# Reading a nanobody interface on a heterokaryon incompatibility domain

How does a binder cover a surface that mixes greasy and polar chemistry? On this heterokaryon incompatibility domain-containing protein from Sordariomycetes, hydrophobic and aromatic side chains lie among charged groups and backbone atoms. Burying the former can pay, while burying the latter without partners can cost.

The target sequence: MRLLNIESGTLEEFADETLVSYAILSHRWEDDEVLFQDIAQPTAHLKKGWQKVENFCRVAQKEGFRYVWIDTCCIDKSSSAELSEAINSMYRWYQNADTCFAYLNDCSYEAVR

The starting nanobody: QVQLQESGGGLVQAGGSLRLSCAASGNIFGINIMGWYRQAPGKEREFVAGIYGGLTAYADSVKGRFTISRDNAKNTVYLQMNSLKPEDTAVYYCAAFDTVTREQYWGQGTQVTVSS

The two are predicted to dock like this:
């Protein structure tokens, strides 16, 4: 399972989702989402989806989280093995998150437990 | 609520083909993942194929033989099963996951039987 470190802005791998506290984003996909390959690029902030990611990280950080999971940027979709794992495991990853934040139309977030 | 309706199962000889369909209805706007699982008698339910934002993934046992596709206009997912083997005999379940509501949905299942 790969998580976004809020402080460093980098992706880090964890062997087991139960070993780390994380917040998870519930959102609808929109145009020009921030993807896995975008995270390390200096141009990530130019994507339309950047505001959603940045605001989610800020909200999660205020709640005391160091790590977040976002399906659009935390999965290497070019890896068939990783994509298969994610498709099969995503229900469990949503259930095991300490907090799920639902993205609302007005760029606000609601904690859903 | 989301309802999933499978169809297309049946009896087929080894080497044959079947196409399964799964129609999704209801509040489907958060459905980002759809897929197929199967359960043989006395075994655990196992992943077969999934589709996620237009990307596809397959279990190793079905790669090259099965193809998953989605018709967004009909909100229907298909599993084309070719070169069927007796070990493919199982109840096939359609599954969908709504990342907005965090709900997982299952169809009732359709029996696929492959005779030697």
């Amino acid at each position: 399972m790969r998580l976004l470190n809020i402080e460093s802005g980098t992706l880090e791998e964890f062997a087991d989702e139960t070993l780390v506290s994380y917040a998870i984003l519930s959102h609808r996909w929109e145009d020009d989402e921030v993807l896995f390959q975008d995270i390390a690029q200096p141009t990530a902030h130019l994507k339309k989806g950047w505001q959603k990611v940045e605001n989610f990280c800020r909200v999660a950080q205020k709640e005391g989280f160091r790590y977040v999971w976002i399906d659009t940027c935390c999965i290497d979709k070019s890896s068939s093995a990783e994509l298969s794992e994610a498709i099969n495991s995503m229900y469990r990853w949503y259930q095991n998150a300490d907090t799920c934040f639902a993205y609302l139309n007005d760029c606000s977030y609601e904690a859903v437990r | 609520q989301v309802q999933l309706q499978e169809s297309g199962g049946g009896l087929v000889q080894a080497g044959g083909s079947l196409r399964l369909s799964c129609a999704a209805s209801g509040n489907i706007f958060g459905i980002n993942i759809m897929g197929w699982y199967r359960q043989a008698p006395g075994k655990e339910r196992e992943f077969v194929a999934g589709i996620y934002g237009g990307l596809t993934a397959y279990a190793d046992s079905v790669k090259g033989r099965f193809t998953i596709s989605r018709d967004n206009a009909k909100n229907t997912v298909y599993l084309q099963m070719n070169s069927l083997k007796p070990e493919d005999t199982a109840v096939y379940y359609c599954a969908a996951f709504d990342t907005v509501t965090r709900e997982q949905y299952w169809g009732q299942g359709t029996q696929v039987t492959v005779s030697s």

All structures here are computer models, and the binding effects are predicted from them, never measured. Numbering runs sequentially along each chain, without an antibody scheme. Mutations are always in the binder, and each trial is compared with the current lead, initially the starting nanobody.

## The target's loops

Trial 1 is G53D in CDR2, where the glycine only grazes target W29. Were the binder to take on G53D, the predicted result would be an improvement in binding. The aspartate packs against W29 and forms a salt bridge with target K77. That charge pairing probably explains the gain, and G53D is carried forward.

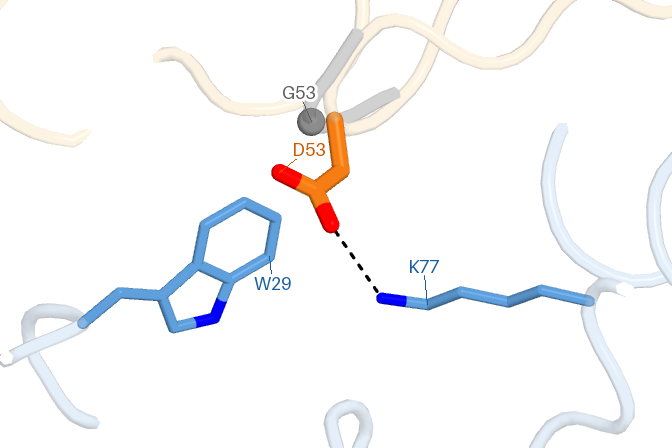
G53D beside target W29 and K77, with the old side chain gray, the new one orange and target residues blue. Dashes in these pictures mark polar contacts in a single prediction; the discussion ignores those that don't recur across predictions.

Trial 2 is F29S in CDR1. The phenylalanine rests on target R28 and makes a backbone hydrogen bond to it. My read on F29S: probably no real difference in predicted affinity. Serine keeps the backbone bond and trades packing for another hydrogen bond to R28, apparently an even exchange. The current lead stands.

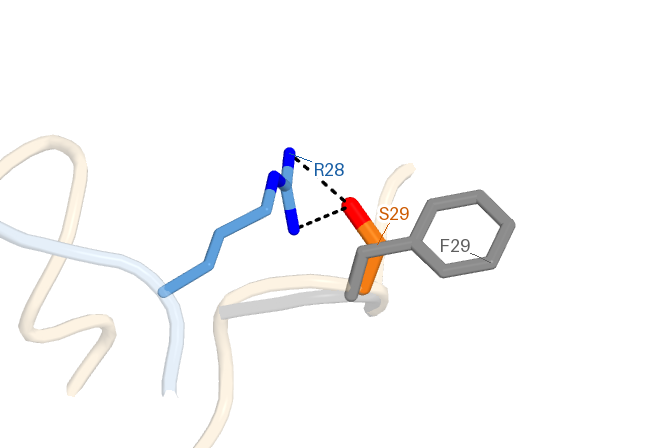
F29S beside target R28.

Trial 3 is V100L in CDR3. The valine lies against target R28, and its backbone bonds to target S26. It seems that V100L, placed in the current lead, is inconsequential for predicted binding. Leucine preserves the bond and packs on S26 instead, which suggests some freedom in this side chain. Valine stays.

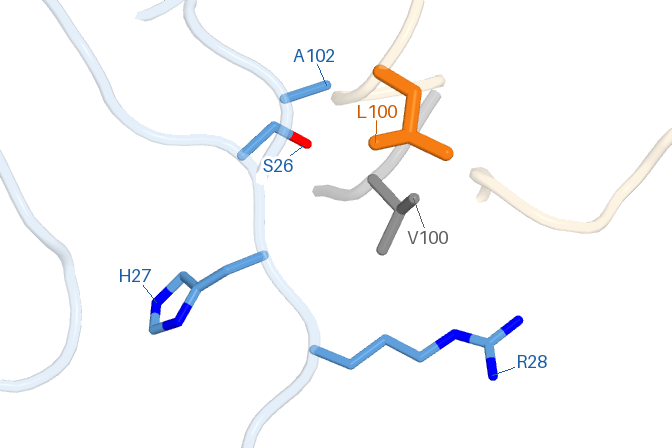
V100L near target S26, H27 and R28.

## The helical face and its border

Trial 4 is G50Y/T99V. G50 in CDR2 lightly brushes target I87, and T99 in CDR3 makes a backbone hydrogen bond to target S26. For this binder, the pair is predicted to hinder binding severely. No reliable pose emerges, and both mutations are dropped. Tyrosine may not fit where glycine sat, but the two effects cannot be separated.

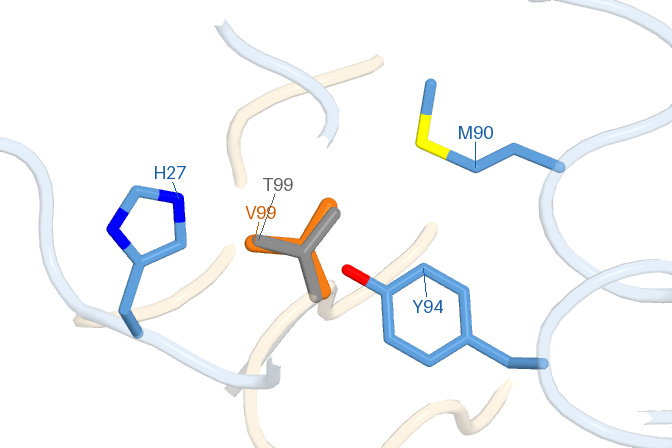
T99V near target H27, M90 and Y94, with the variant laid onto the earlier design's pose.

Trial 5 is T99I, replacing that same threonine bonded to target S26. When T99I is introduced into the current lead, predicted binding is greatly improved. Isoleucine retains the backbone bond and packs against target H27, D71 and Y94. The larger nonpolar side chain likely fills space that threonine leaves open. T99I joins G53D.

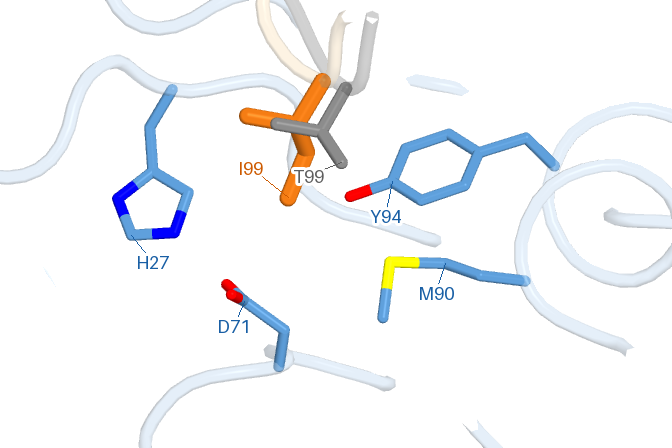
T99I among target H27, D71, M90 and Y94.

Trial 6 is A57G in CDR2, where alanine sits against target L83 and S84. Were the binder to take on A57G, the expected result would be a large loss of binding. Glycine barely reaches target S84 and I87, and binder I33 and F47 lose their packing on I87. The methyl group may help seat the binder on the helix, and glycine may also loosen the backbone. Alanine stays.

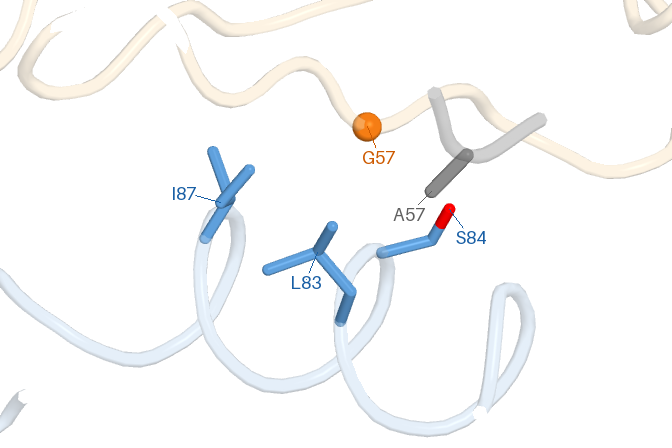
A57G facing target L83, S84 and I87.

Trial 7 is I99H. The isoleucine contacts target H27, D71 and Y94 while its backbone bonds to S26. My read on I99H: probably a loss in modelled affinity. Histidine keeps the S26 bond and Y94 contact, reaches target W29 and bonds to the H27 backbone, but no longer packs on H27 or D71. A flat, polar ring seems to fit less well despite the extra bond, so I99 remains.

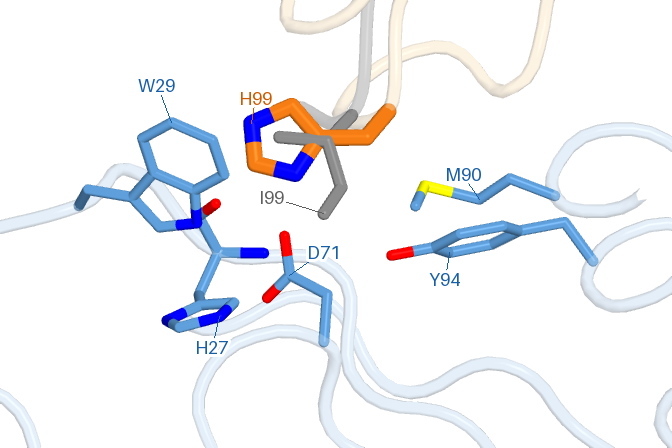
I99H among target H27, W29, D71, M90 and Y94.

Trial 8 is I33A/A57H. I33 in CDR1 covers target I87 and M90, and A57 meets target L83 and S84. It seems that this pair is strongly unfavorable to predicted binding. A33 makes no lasting contact, and H57 packs only on S84. Both positions give up hydrophobic partners, so either could be responsible. Neither mutation is kept.

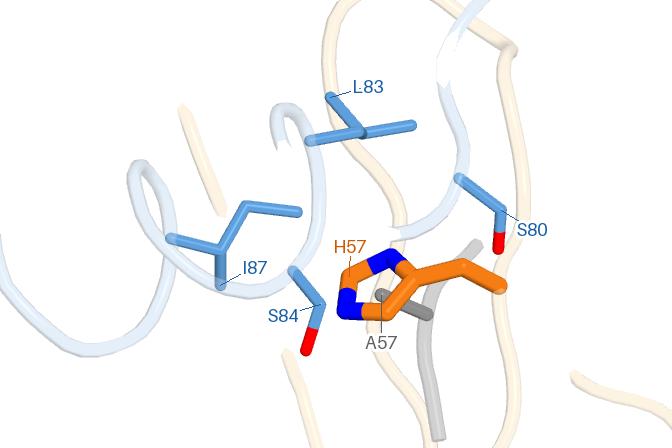
A57H near target S80, L83, S84 and I87.

Trial 9 is G50W/I99N. G50 skims target I87, while I99 bonds to target S26 and packs on H27, D71 and Y94. For this binder, the combination is expected to hinder binding severely. The model finds no dependable pose, and the current lead stands. Crowding at position 50 is again plausible, but so is a cost from polar asparagine at 99.

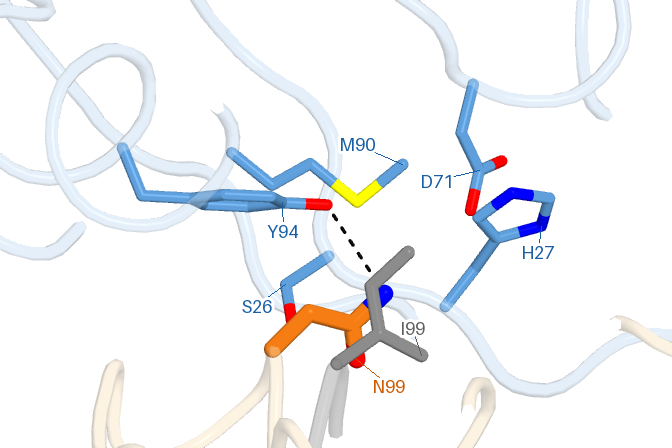
I99N near target S26, H27, D71, M90 and Y94.

## Around the CDR3 loop

Trial 10 is R102H. The arginine hydrogen-bonds to target S26 and lies against S26, Y94, C100 and V112. When R102H is introduced, predicted binding is weakened. Histidine keeps these contacts except V112, and binder N32 loses touch with target W29. These small differences offer no firm explanation, and the mutation is set aside.

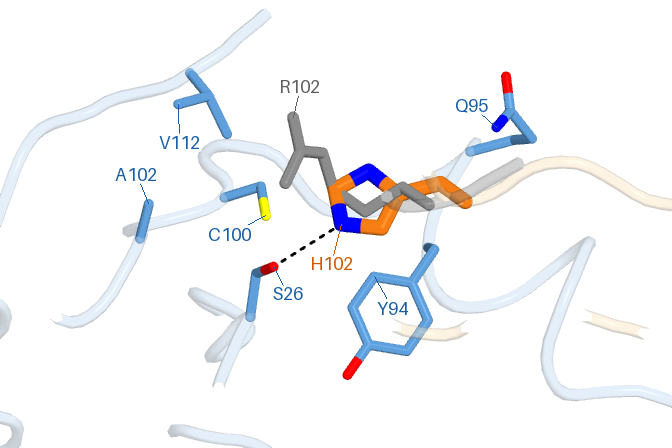
R102H near target S26, Y94, C100 and V112.

Trial 11 is N32Y/I99T. N32 in CDR1 rests on target W29, and I99 has its S26 bond and packing on target H27, D71 and Y94. Were the binder to take on both, the predicted result would be a large loss of binding. The pose shifts, Y32 finds no steady partner, and T99 bonds to S26 but packs only on Y94. Binder Y37 also loses its hydrogen bond to target N88. Trial 5 suggests that threonine bears part of the cost, though tyrosine's share is unknown. Both are discarded.

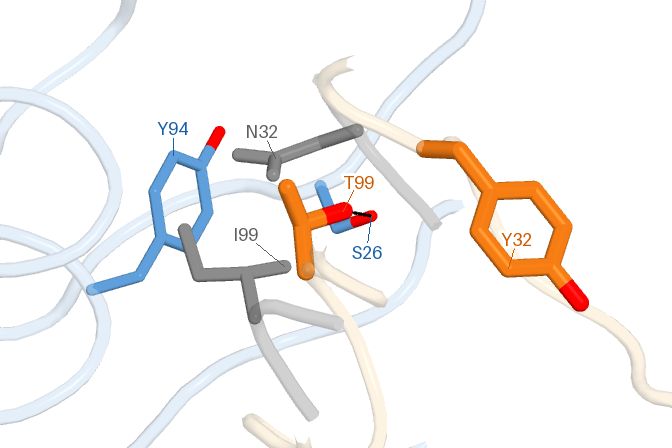
N32Y/I99T with target S26 and Y94, the old binder laid onto the new pose.

Trial 12 is R102V, again replacing the arginine that touches target S26, Y94, C100 and V112. My read on R102V: probably a gain in predicted affinity. Valine packs on Y94 alone, so the contacts do not explain the result. A compact nonpolar group may be cheaper to bury here than arginine or histidine. R102V is carried forward.

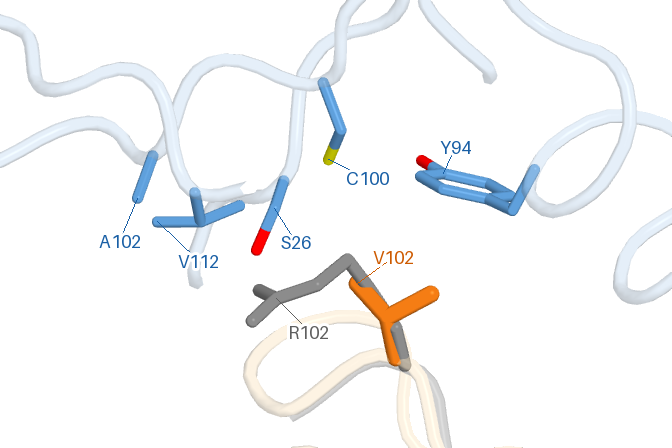
R102V near target S26, Y94, C100 and V112.

Trial 13 is D53S/F97S. D53 packs on target W29 and pairs with K77, while F97 in CDR3 spans target M90, Y91 and Y94. It seems that the pair is highly unfavorable to computed binding. The pose moves, with S53 touching only W29 and S97 only Y91. Losing the salt bridge and the aromatic packing could each matter, and neither is isolated. The current lead stands.

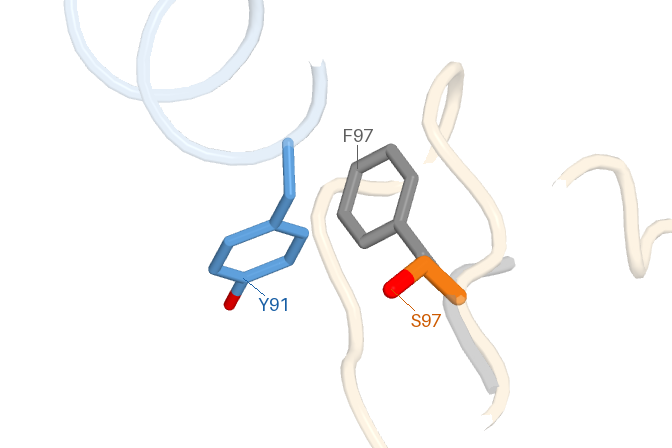
F97S beside target Y91, with the old binder laid onto the new pose.

## The rim and center of the site

Trial 14 is F29S/Y58W. In the current lead F29 only grazes target R28, and Y58 in CDR2 has no steady contact. For this binder, the pair is predicted to help binding. S29 hydrogen-bonds to R28 through both backbone and side chain, while W58 just brushes target S84. F29S alone was neutral in an earlier background and Y58W is untested alone, so the credit remains unassigned. Both are carried forward.

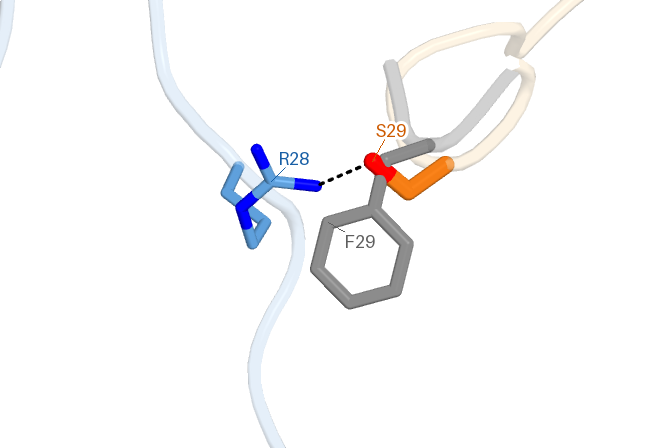
F29S next to target R28.

Trial 15 is L55E in CDR2, where leucine lies against target K77 and L83. When L55E is introduced, predicted binding is left essentially unchanged. Glutamate still packs on K77 but loses L83 and forms no salt bridge. Proximity to a lysine apparently does not guarantee a reward for negative charge. Leucine stays.

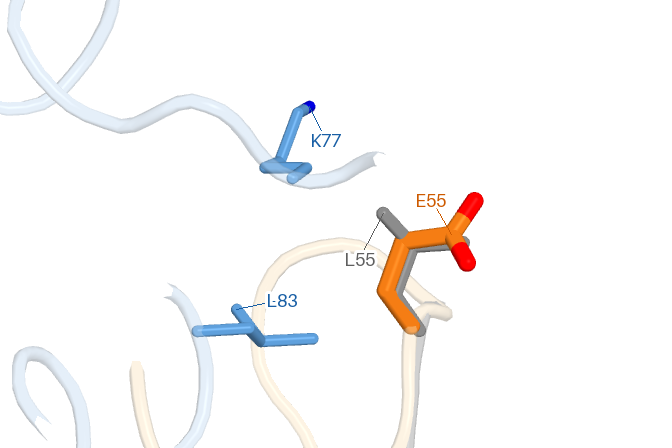
L55E near target K77 and L83.

Trial 16 is I99T alone, removing the isoleucine that bonds to target S26 and packs on H27, D71 and Y94. Were the binder to take on I99T, the predicted result would be a loss of binding. Threonine only skims target S26, H27, M90 and Y94, supporting the inference that this spot needs nonpolar bulk. I99 is retained.

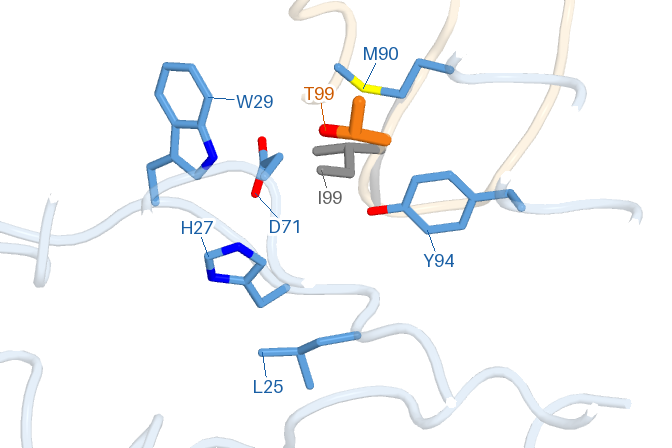
I99T near target H27, D71, M90 and Y94.

## What the target wants

The best design carries F29S/G53D/Y58W/T99I/R102V. It has a confidently modelled interface and is predicted to bind far better than the starting nanobody.

Its sequence: QVQLQESGGGLVQAGGSLRLSCAASGNISGINIMGWYRQAPGKEREFVAGIYDGLTAWADSVKGRFTISRDNAKNTVYLQMNSLKPEDTAVYYCAAFDIVTVEQYWGQGTQVTVSS

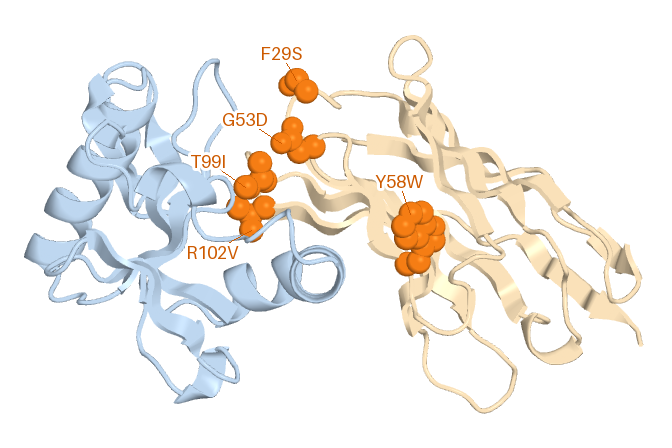
The final complex, with the target pale blue, the binder pale orange and side chains that differ from the start as orange spheres.

The predictions favor isoleucine at binder position 99 against target H27, D71 and Y94, aspartate at 53 opposite target K77, alanine at 57 against target L83 and S84, and compact valine at 102 on target Y94. They favor S29 and W58 as a pair, and tolerate leucine at 100 or glutamate at 55.

In the models, binder I33, F47, Y52 and F97 cover the hydrophobic helical face formed by target L83, I87, M90, Y91 and Y94. Polar anchors join binder Y52 to target D71, binder Y37 to target N88, and the CDR3 backbone to target S26. None of these four covering residues is tested alone, but keeping them is the cautious choice.

The predictions argue against threonine or histidine at 99, glycine at 57 and histidine at 102. Large aromatics at 32 or 50, histidine at 57 and small residues at 33 or 97 are also suspect, although that evidence comes only from paired mutations.